# Designing a minibinder for an alphaproteobacterial histidine phosphotransferase

The target is a histidine phosphotransferase from Alphaproteobacteria.

Target sequence: MIQPSNALRLKVGGGRLGAIDPAAIAKAEAALKSLSGNFTQWLNDEITKLDTARQAVRAEGPDAANMESLYLRAHDLKGLGATYGFPLITRIAGLLCRLIDDKAKRLETPMGLIDAHIDAIKAAVRDDIKTDDHPVGKILVQELESRIRELGA

Starting binder: MKVKVRLRFPKTEPTKNYKEMFAILKEKLGFEAEVRELDNGEIEVVMIFESIDDAFEFGEVLEYMAKTTGIEFFKIVYEQFTNKGEVEIQ

A model of the two together, with the target as the first chain:
């Protein structure tokens, strides 16, 4: 067995930007096209977990356990939004995380404001709105921030 | 001459869908891979390429995907493949 790891490492990682073989580019783009549906589906799966946590809070009334579950789902989604190409979802989930971060104050958060964040996240994926540079994305963030300011949170 | 590359990386939010990621990459890019979660919580991927040129091409594909999309999964795998992968030529 020969261990030429340094030689392979140098050759594999040594491609110049813009010097990548057109055939490799074509393969990369075909793979990305095949993955794009998976990215959206995986993001929707996480949104479903968040929505389930919201429904538990609504059905049972807020308590320490179900608000912690809601926070954890929002925090996971904050980490995944940008990973799957939706930095807008990272932004909105981040707002929700900050809104319900404090374990005492989270119990008093209006359910309608929680709903507004989750509904905005669902709308962003449904309508393929990826950033807050998009006119609709900008309006969604501005409206949520305004409602948070009115609450005093 | 086949080339075997072994990678290890943490199981995190960017990498949690590694099974489906590698299933599609295998199909579209034409290499063999086995993926598993180790007892220490890391993900191990063992890839087999039909030639060293195929391994080089995979590195170029990873670089392109990481740089053009900014998707953290590709960045993590690219860094491991180019800098820390254990390589065995058969």
């Amino acid at each position: 067995m020969i261990q030429p790891s340094n030689a392979l490492r140098l050759k594999v990682g040594g491609g110049r930007l813009g010097a990548i073989d057109p055939a490799a580019i074509a393969k990369a783009e075909a793979a990305l096209k095949s993955l794009s549906g998976n990215f959206t589906q995986w993001l929707n799966d996480e949104i479903t977990k968040l929505d389930t946590a919201r429904q538990a809070v609504r059905a049972e009334g807020p308590d320490a356990a179900n608000m912690e579950s809601l926070y954890l789902r929002a925090h996971d989604l904050k980490g995944l939004g940008a990973t799957y190409g939706f930095p807008l979802i990272t932004r909105i989930a981040g707002l929700l995380c900050r809104l319900i971060d404090d374990k005492a104050k989270r119990l008093e958060t209006p359910m309608g404001l929680i709903d507004a964040h989750i509904d905005a996240i669902k709308a962003a994926v449904r309508d393929d709105i990826k950033t807050d540079d998009h006119p609709v994305g900008k309006i969604l963030v501005q409206e949520l921030e305004s409602r948070i300011r009115e609450l005093g949170a | 001459m086949k080339v075997k590359v072994r990678l290890r990386f943490p199981k995190t939010e960017p990498t949690k869908n590694y099974k489906e990621m590698f299933a599609i990459l295998k199909e579209k890019l034409g290499f063999e891979a086995e993926v598993r979660e180790l007892d220490n919580g890391e993900i191990e991927v063992v890839m087999i390429f039909e030639s060293i040129d195929d391994a080089f091409e995979f590195g170029e594909v990873l670089e392109y995907m990481a740089k053009t999309t900014g998707i953290e999964f590709f960045k993590i795998v690219y860094e491991q493949f180019t800098n820390k992968g254990e390589v065995e030529i058969q």

Every structure and binding outcome here comes from prediction rather than experiment.

## Mutant 1: Asn17Asp + Met65Tyr

The starting binder is our first parent. Its Asn17, in helix 1, touches target Trp42 and hydrogen-bonds to target Tyr84; its Met65, in helix 2, rests against target Ala28 and Leu32. Are these substitutions likely to strengthen binding?

Result: No, they probably weaken it greatly, so the parent stays. The mutant cannot be placed reliably on the target. A charge beside aromatic rings or a bulky ring against the target helix could be responsible.

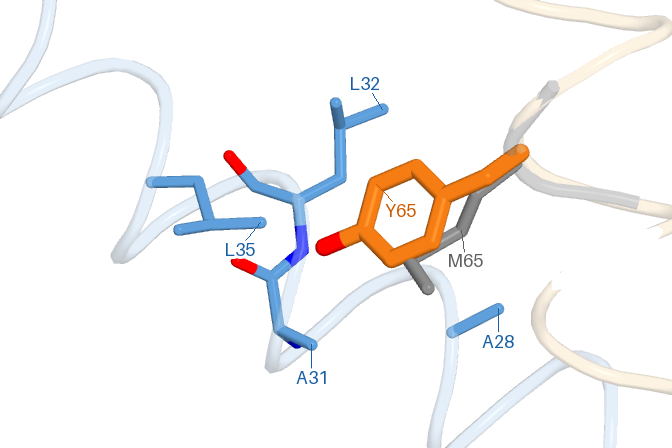
Met65Tyr near target Ala28, Ala31, Leu32 and Leu35, with the old side chain gray, the new one orange and target residues blue. Only one of the repeated predictions is pictured each time, with dashes for its possible hydrogen bonds; the text goes by what most predictions agree on, which may be fewer bonds.

## Mutant 2: Leu29Asp + Glu60Arg

Binder Leu29 lies against target Lys27, while binder Glu60 grazes target Ile20, Asp21 and Ala24. If we introduce this pair, does binding go down?

Result: No, predicted binding holds steady, and we keep the parent. Binder Arg60 forms a salt bridge with target Asp21, but binder Asp29 only skims the target. A gain and a loss may cancel.

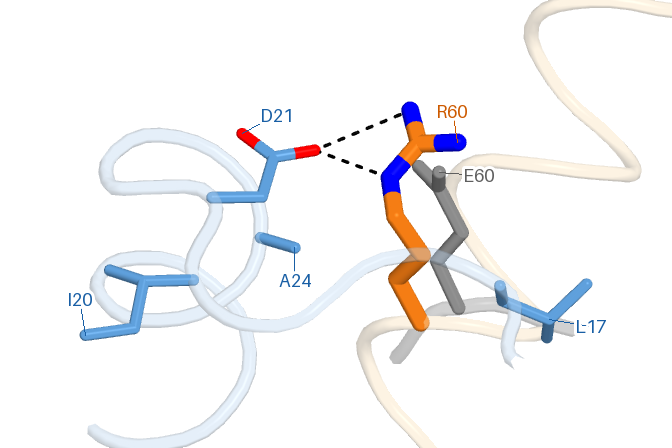
Glu60Arg near target Leu17, Ile20, Asp21 and Ala24.

## Mutant 3: Val61Glu + Glu63Ile

In binder helix 2, Val61 sits against target Ala24 and Ala28, and Glu63 brushes target Gly15 and Ile20. Does this pair reduce binding?

Result: Yes, predicted binding falls sharply, and the parent stays. No reliable bound arrangement emerges. One plausible cause is that the target's alanines offer nothing to compensate a buried glutamate.

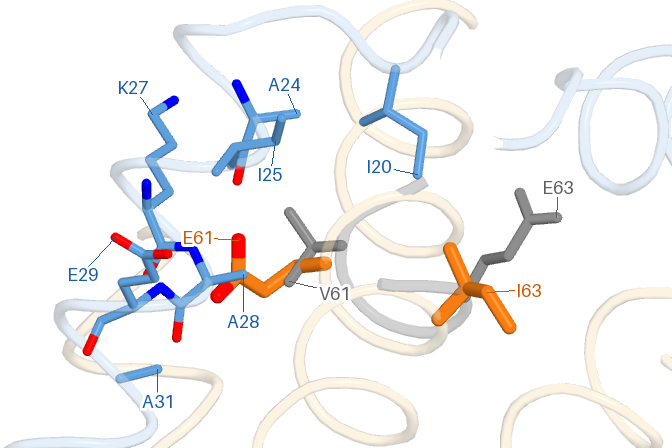
Val61Glu + Glu63Ile laid onto the parent's pose, near target Ile20, Ala24, Lys27 and Ala28.

## Mutant 4: Leu29Gln + Ile52Val

Binder Leu29 touches target Lys27, whereas binder Ile52 has no lasting target contact. If you tried this pair, what would you anticipate?

Result: Essentially no change in predicted binding, so the parent remains. Binder Gln29 still lies against target Lys27 and adds a hydrogen bond to its backbone; binder Val52 stays off the interface. Position 29 appears to tolerate polar side chains.

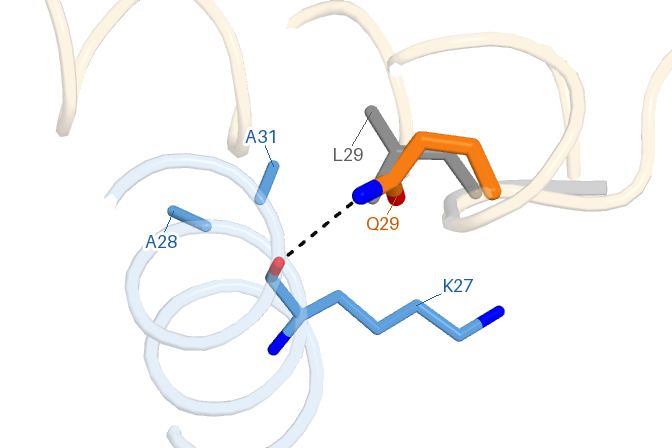
Leu29Gln near target Lys27, Ala28 and Ala31.

## Mutant 5: Asn17His + Gly70Asp

Binder Asn17 meets target Trp42 and hydrogen-bonds to target Tyr84. Gly70, in a binder loop, has no consistent partner. Would you judge this mutant a better or a worse binder?

Result: A better binder, by prediction, and it becomes the parent. Binder His17 lies against both target rings, while binder Asp70 grazes target Ala82, Thr83 and Pro87. Histidine's flat, polar ring may suit this aromatic patch, though either substitution could supply the gain.

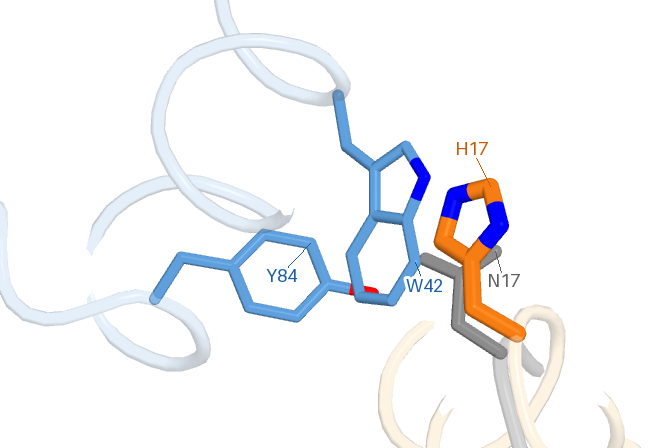
Asn17His near target Trp42 and Tyr84.

## Mutant 6: Pro14Arg + Met47Leu

Binder Pro14, in helix 1, just reaches target Thr83; binder Met47, in strand 3, lies outside the interface. Is this pair likely to strengthen binding?

Result: Yes, likely, and both substitutions pass into the new parent. The binder shifts, and its Arg14 rests on target Gly79 and hydrogen-bonds to that residue's backbone, which glycine leaves accessible. Removing proline may also steady the helix. Binder Leu47 stays off the interface but could contribute through the fold.

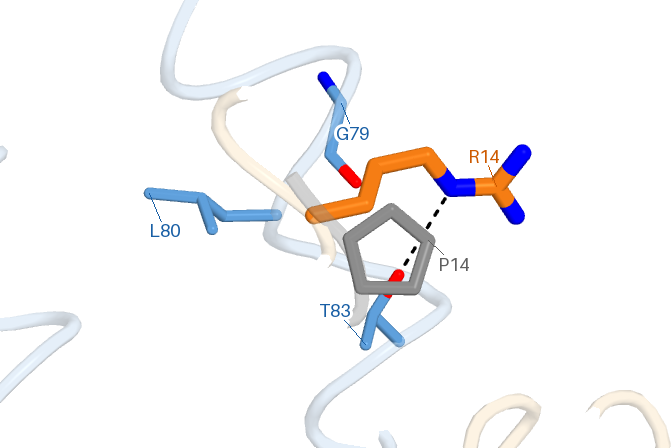
Pro14Arg near target Gly79, Leu80 and Thr83.

## Mutant 7: Lys28Asp + Gly85Ile

Binder Lys28 lies across target Ala30 and Ala31, while binder Gly85 has no regular partner. If we introduce this pair, does binding go down?

Result: Yes, modelled binding drops steeply, so the parent stays. Binder Asp28 touches target Ala31 and hydrogen-bonds to target Ser34, and binder Ile85 reaches target Leu8. Aspartate may cover the alanines less well than lysine's long stem, or isoleucine may strain the loop.

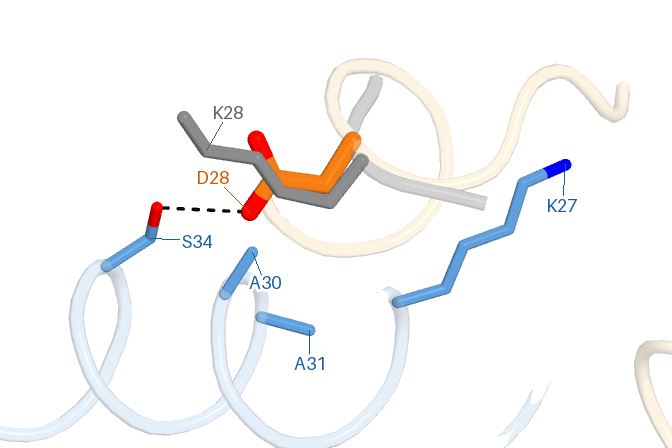
Lys28Asp near target Lys27, Ala30, Ala31 and Ser34.

## Mutant 8: Phe56Val + Thr69Ile

Binder Phe56 leans on target Arg9, and binder Thr69 on target Leu32. Does this pair reduce binding?

Result: Yes, it reduces predicted binding, and we keep the parent. Binder Val56 only grazes target Val12. The binder shifts, and although its Ile69 keeps target Leu32, its Met65 loses that contact. Valine's poor fit to helices or the extra bulk in the loop might unsettle helix 2.

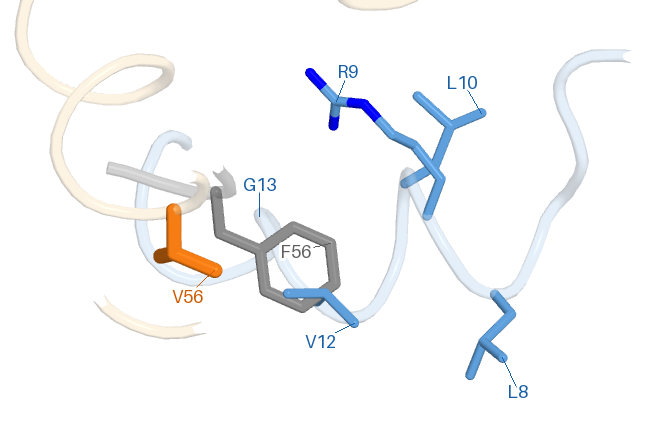
Phe56Val near target Leu8, Arg9 and Val12.

## Mutant 9: Ile24Lys + Glu60Gly

Binder Ile24 touches target Leu35. Binder Glu60 now forms a salt bridge with target Lys11 and contacts target Ile20. What would you anticipate from this pair?

Result: A decline in predicted binding, so the parent remains. Binder Lys24 keeps target Leu35 and hydrogen-bonds to target Ser34 and Asn38, while binder Gly60 gives up the salt bridge. The cost may come from a charge beside leucine, from glycine in a helix, or both.

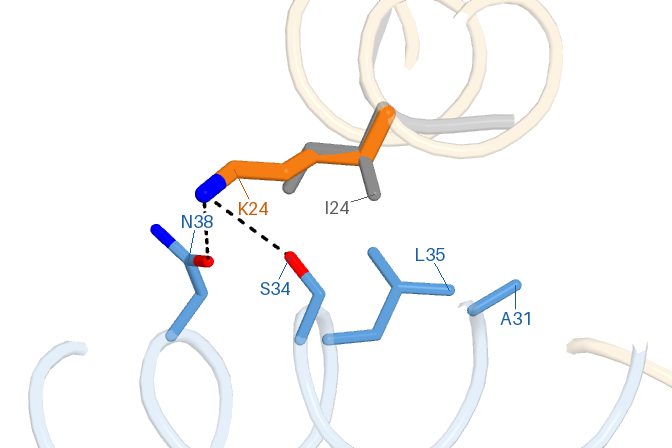
Ile24Lys near target Ala31, Ser34, Leu35 and Asn38.

## Mutant 10: His17Thr + Phe74Tyr

Binder His17 rests on target Trp42, and binder Phe74, in helix 3, on target Leu32 and Leu35. Can you assess whether this makes a better or a worse binder?

Result: A far worse binder is predicted, and the parent stays. Both positions keep their partners; binder Thr17 adds a hydrogen bond to target Tyr84, and binder Tyr74 reaches target Phe39. These contacts do not explain the drop, though burying tyrosine's hydroxyl among nonpolar side chains could be costly.

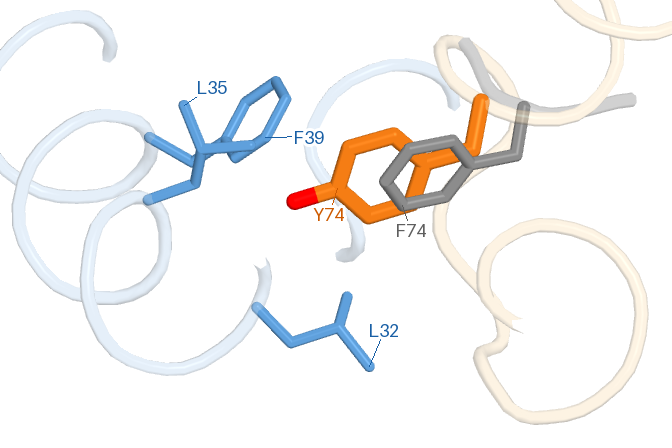
Phe74Tyr near target Leu32, Leu35 and Phe39.

## Mutant 11: Met21Leu + Glu72Lys

Binder Met21 nestles among target Leu35, Phe39, Trp42 and Tyr84. Binder Glu72 shares a backbone hydrogen bond with target Ala82. Is this pair likely to strengthen binding?

Result: No, it probably weakens it, so we keep the parent. Both positions retain their contacts, leaving the cause unclear. Branched leucine may fit the pocket less comfortably than flexible methionine, or the charge reversal may matter.

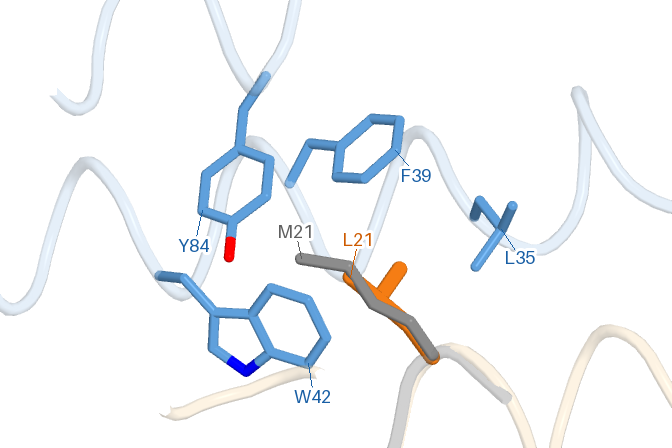
Met21Leu near target Leu35, Phe39, Trp42 and Tyr84.

## Mutant 12: His17Phe + Lys84Leu

Binder His17 sits against target Trp42; binder Lys84 has no lasting target contact. If we make these substitutions, does binding go down?

Result: Yes, computed binding drops a long way, and the parent remains. The binder shifts, with its Phe17 leaving the tryptophan for target Glu46 and Leu80. The larger, nonpolar ring may not fit histidine's place, although binder Leu84, still off the interface, could act indirectly.

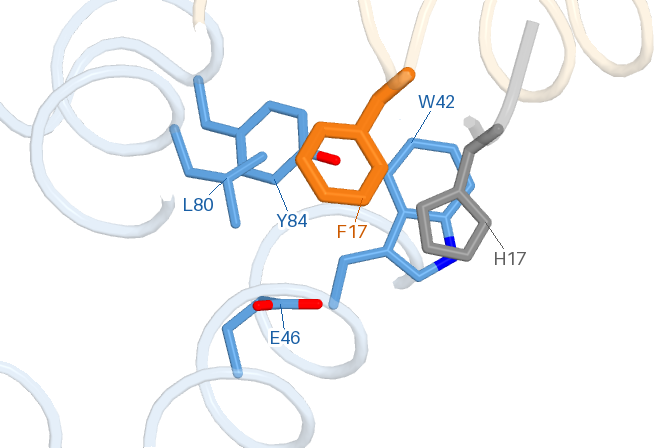
His17Phe near target Trp42, Glu46, Leu80 and Tyr84.

## Mutant 13: Glu13Ser + Glu60Gly

Binder Glu13 touches target Asp76 and Leu80, close to the like charges of target Glu46 and Asp76. Binder Glu60 pairs with target Lys11. Do these substitutions reduce binding?

Result: No, predicted binding holds, and the parent is unchanged. Binder Ser13 keeps the packing without the repulsion, perhaps offsetting the lost salt bridge. Alternatively, Glu60Gly costs little, which would point to Ile24Lys as the trouble in mutant 9.

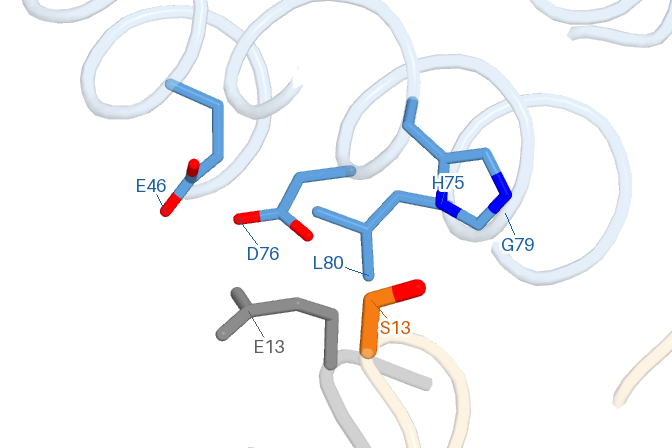
Glu13Ser near target Glu46, Asp76 and Leu80.

## Mutant 14: Ile24Glu + Ile71Trp

Binder Ile24 meets target Leu35, and binder Ile71, in a loop, meets target Phe39, Tyr84 and Gly85. If you tried this pair, what would you expect?

Result: A decline in modelled binding, so the parent stays. Binder Glu24 hydrogen-bonds to target Ser34, and binder Trp71 spreads onto target Leu32, Leu35 and Ser36. Binder positions 21 and 71 both lose target Phe39. Tryptophan may crowd the pocket, or a charge beside target Leu35 may be unwelcome.

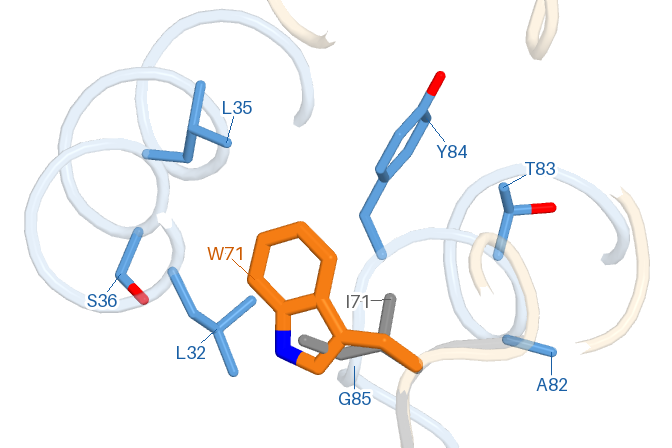
Ile71Trp near target Leu32, Leu35, Ser36, Tyr84 and Gly85.

## Mutant 15: Phe56Tyr + Gly85Ser

Binder Phe56 contacts target Arg9, while binder Gly85 lacks a steady partner. Would you call this mutant a better or a worse binder?

Result: Neither; predicted binding stays comparable, and we keep the parent. Neither new side chain holds a target contact. The contact with target Arg9 therefore seems dispensable, and its loss is unlikely to explain mutant 8.

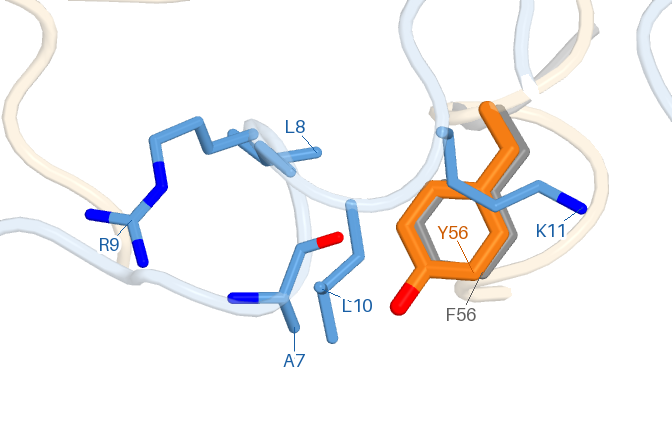
Phe56Tyr near target Leu8, Arg9 and Lys11.

## Mutant 16: Leu25Lys + Lys84Arg

Binder Leu25 presses against target Leu35; binder Lys84 lies outside the interface. Is this pair likely to strengthen binding?

Result: No, it probably weakens it severely, and the parent remains. Binder Lys25 still reaches target Leu35, but the binder shifts and its Met21 loses that leucine. Since Lys84Arg is conservative and adds no contact, charge in the hydrophobic patch is the likelier cause.

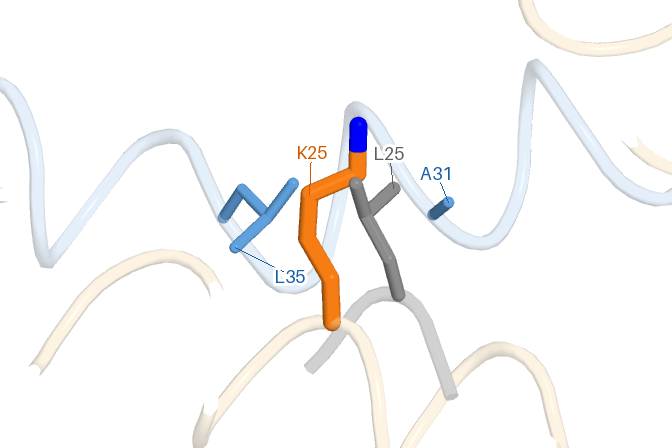
Leu25Lys near target Ala31 and Leu35.

## Mutant 17: Glu72Gly + Lys84Gln

Binder Glu72 lies against target Ala82, their backbones hydrogen-bonded, while binder Lys84 has no regular partner. If we introduce this pair, does binding go down?

Result: Yes, predicted binding drops, so the parent stays. Binder Gly72 makes backbone hydrogen bonds with target Ala82 and Thr83 but loses the packing, and binder Ile71 loses target Tyr84. Glycine may loosen this segment, though binder Gln84, still without a partner, cannot be excluded.

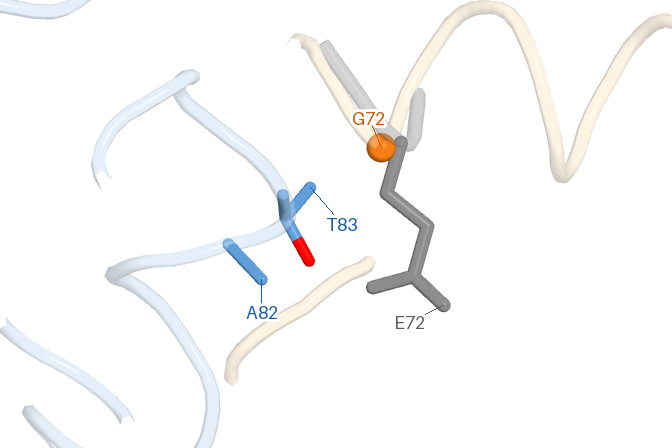
Glu72Gly near target Ala82 and Thr83.

## What this target wants from a binder

The best design is mutant 6, carrying Pro14Arg + Asn17His + Met47Leu + Gly70Asp. It is predicted to bind far better than the start.

Final binder: MKVKVRLRFPKTERTKHYKEMFAILKEKLGFEAEVRELDNGEIEVVLIFESIDDAFEFGEVLEYMAKTTDIEFFKIVYEQFTNKGEVEIQ

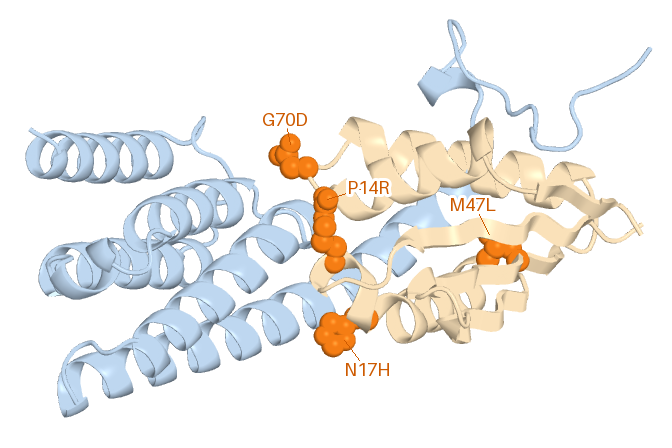
The final complex, with the target pale blue, the binder pale orange and side chains that differ from the start as orange spheres.

The predictions favor nonpolar cover for target Leu32, Leu35, Phe39, Trp42 and Tyr84, supplied by binder Met21, Ile24, Leu25, Ile71 and Phe74. Binder Val61 and Met65 extend this cover over target Ala24 and Ala28.

Around that core, they favor a compact polar ring at binder position 17 against target Trp42, and a long hydrogen-bond donor at binder position 14 reaching target Gly79. Binder Glu72 and Phe73 add backbone hydrogen bonds to target Ala82 and Thr83. Binder positions 13, 29 and 60 appear more forgiving, and 56 accepts tyrosine.

The predictions argue against charge at binder positions 24, 25 and 61, larger side chains at 65, 71 and 74, aspartate at 28, glycine at 72, and aspartate, threonine or phenylalanine at 17. Added hydrogen bonds do not reliably improve predicted binding. Because every mutant pairs two substitutions, each single-position preference remains an inference.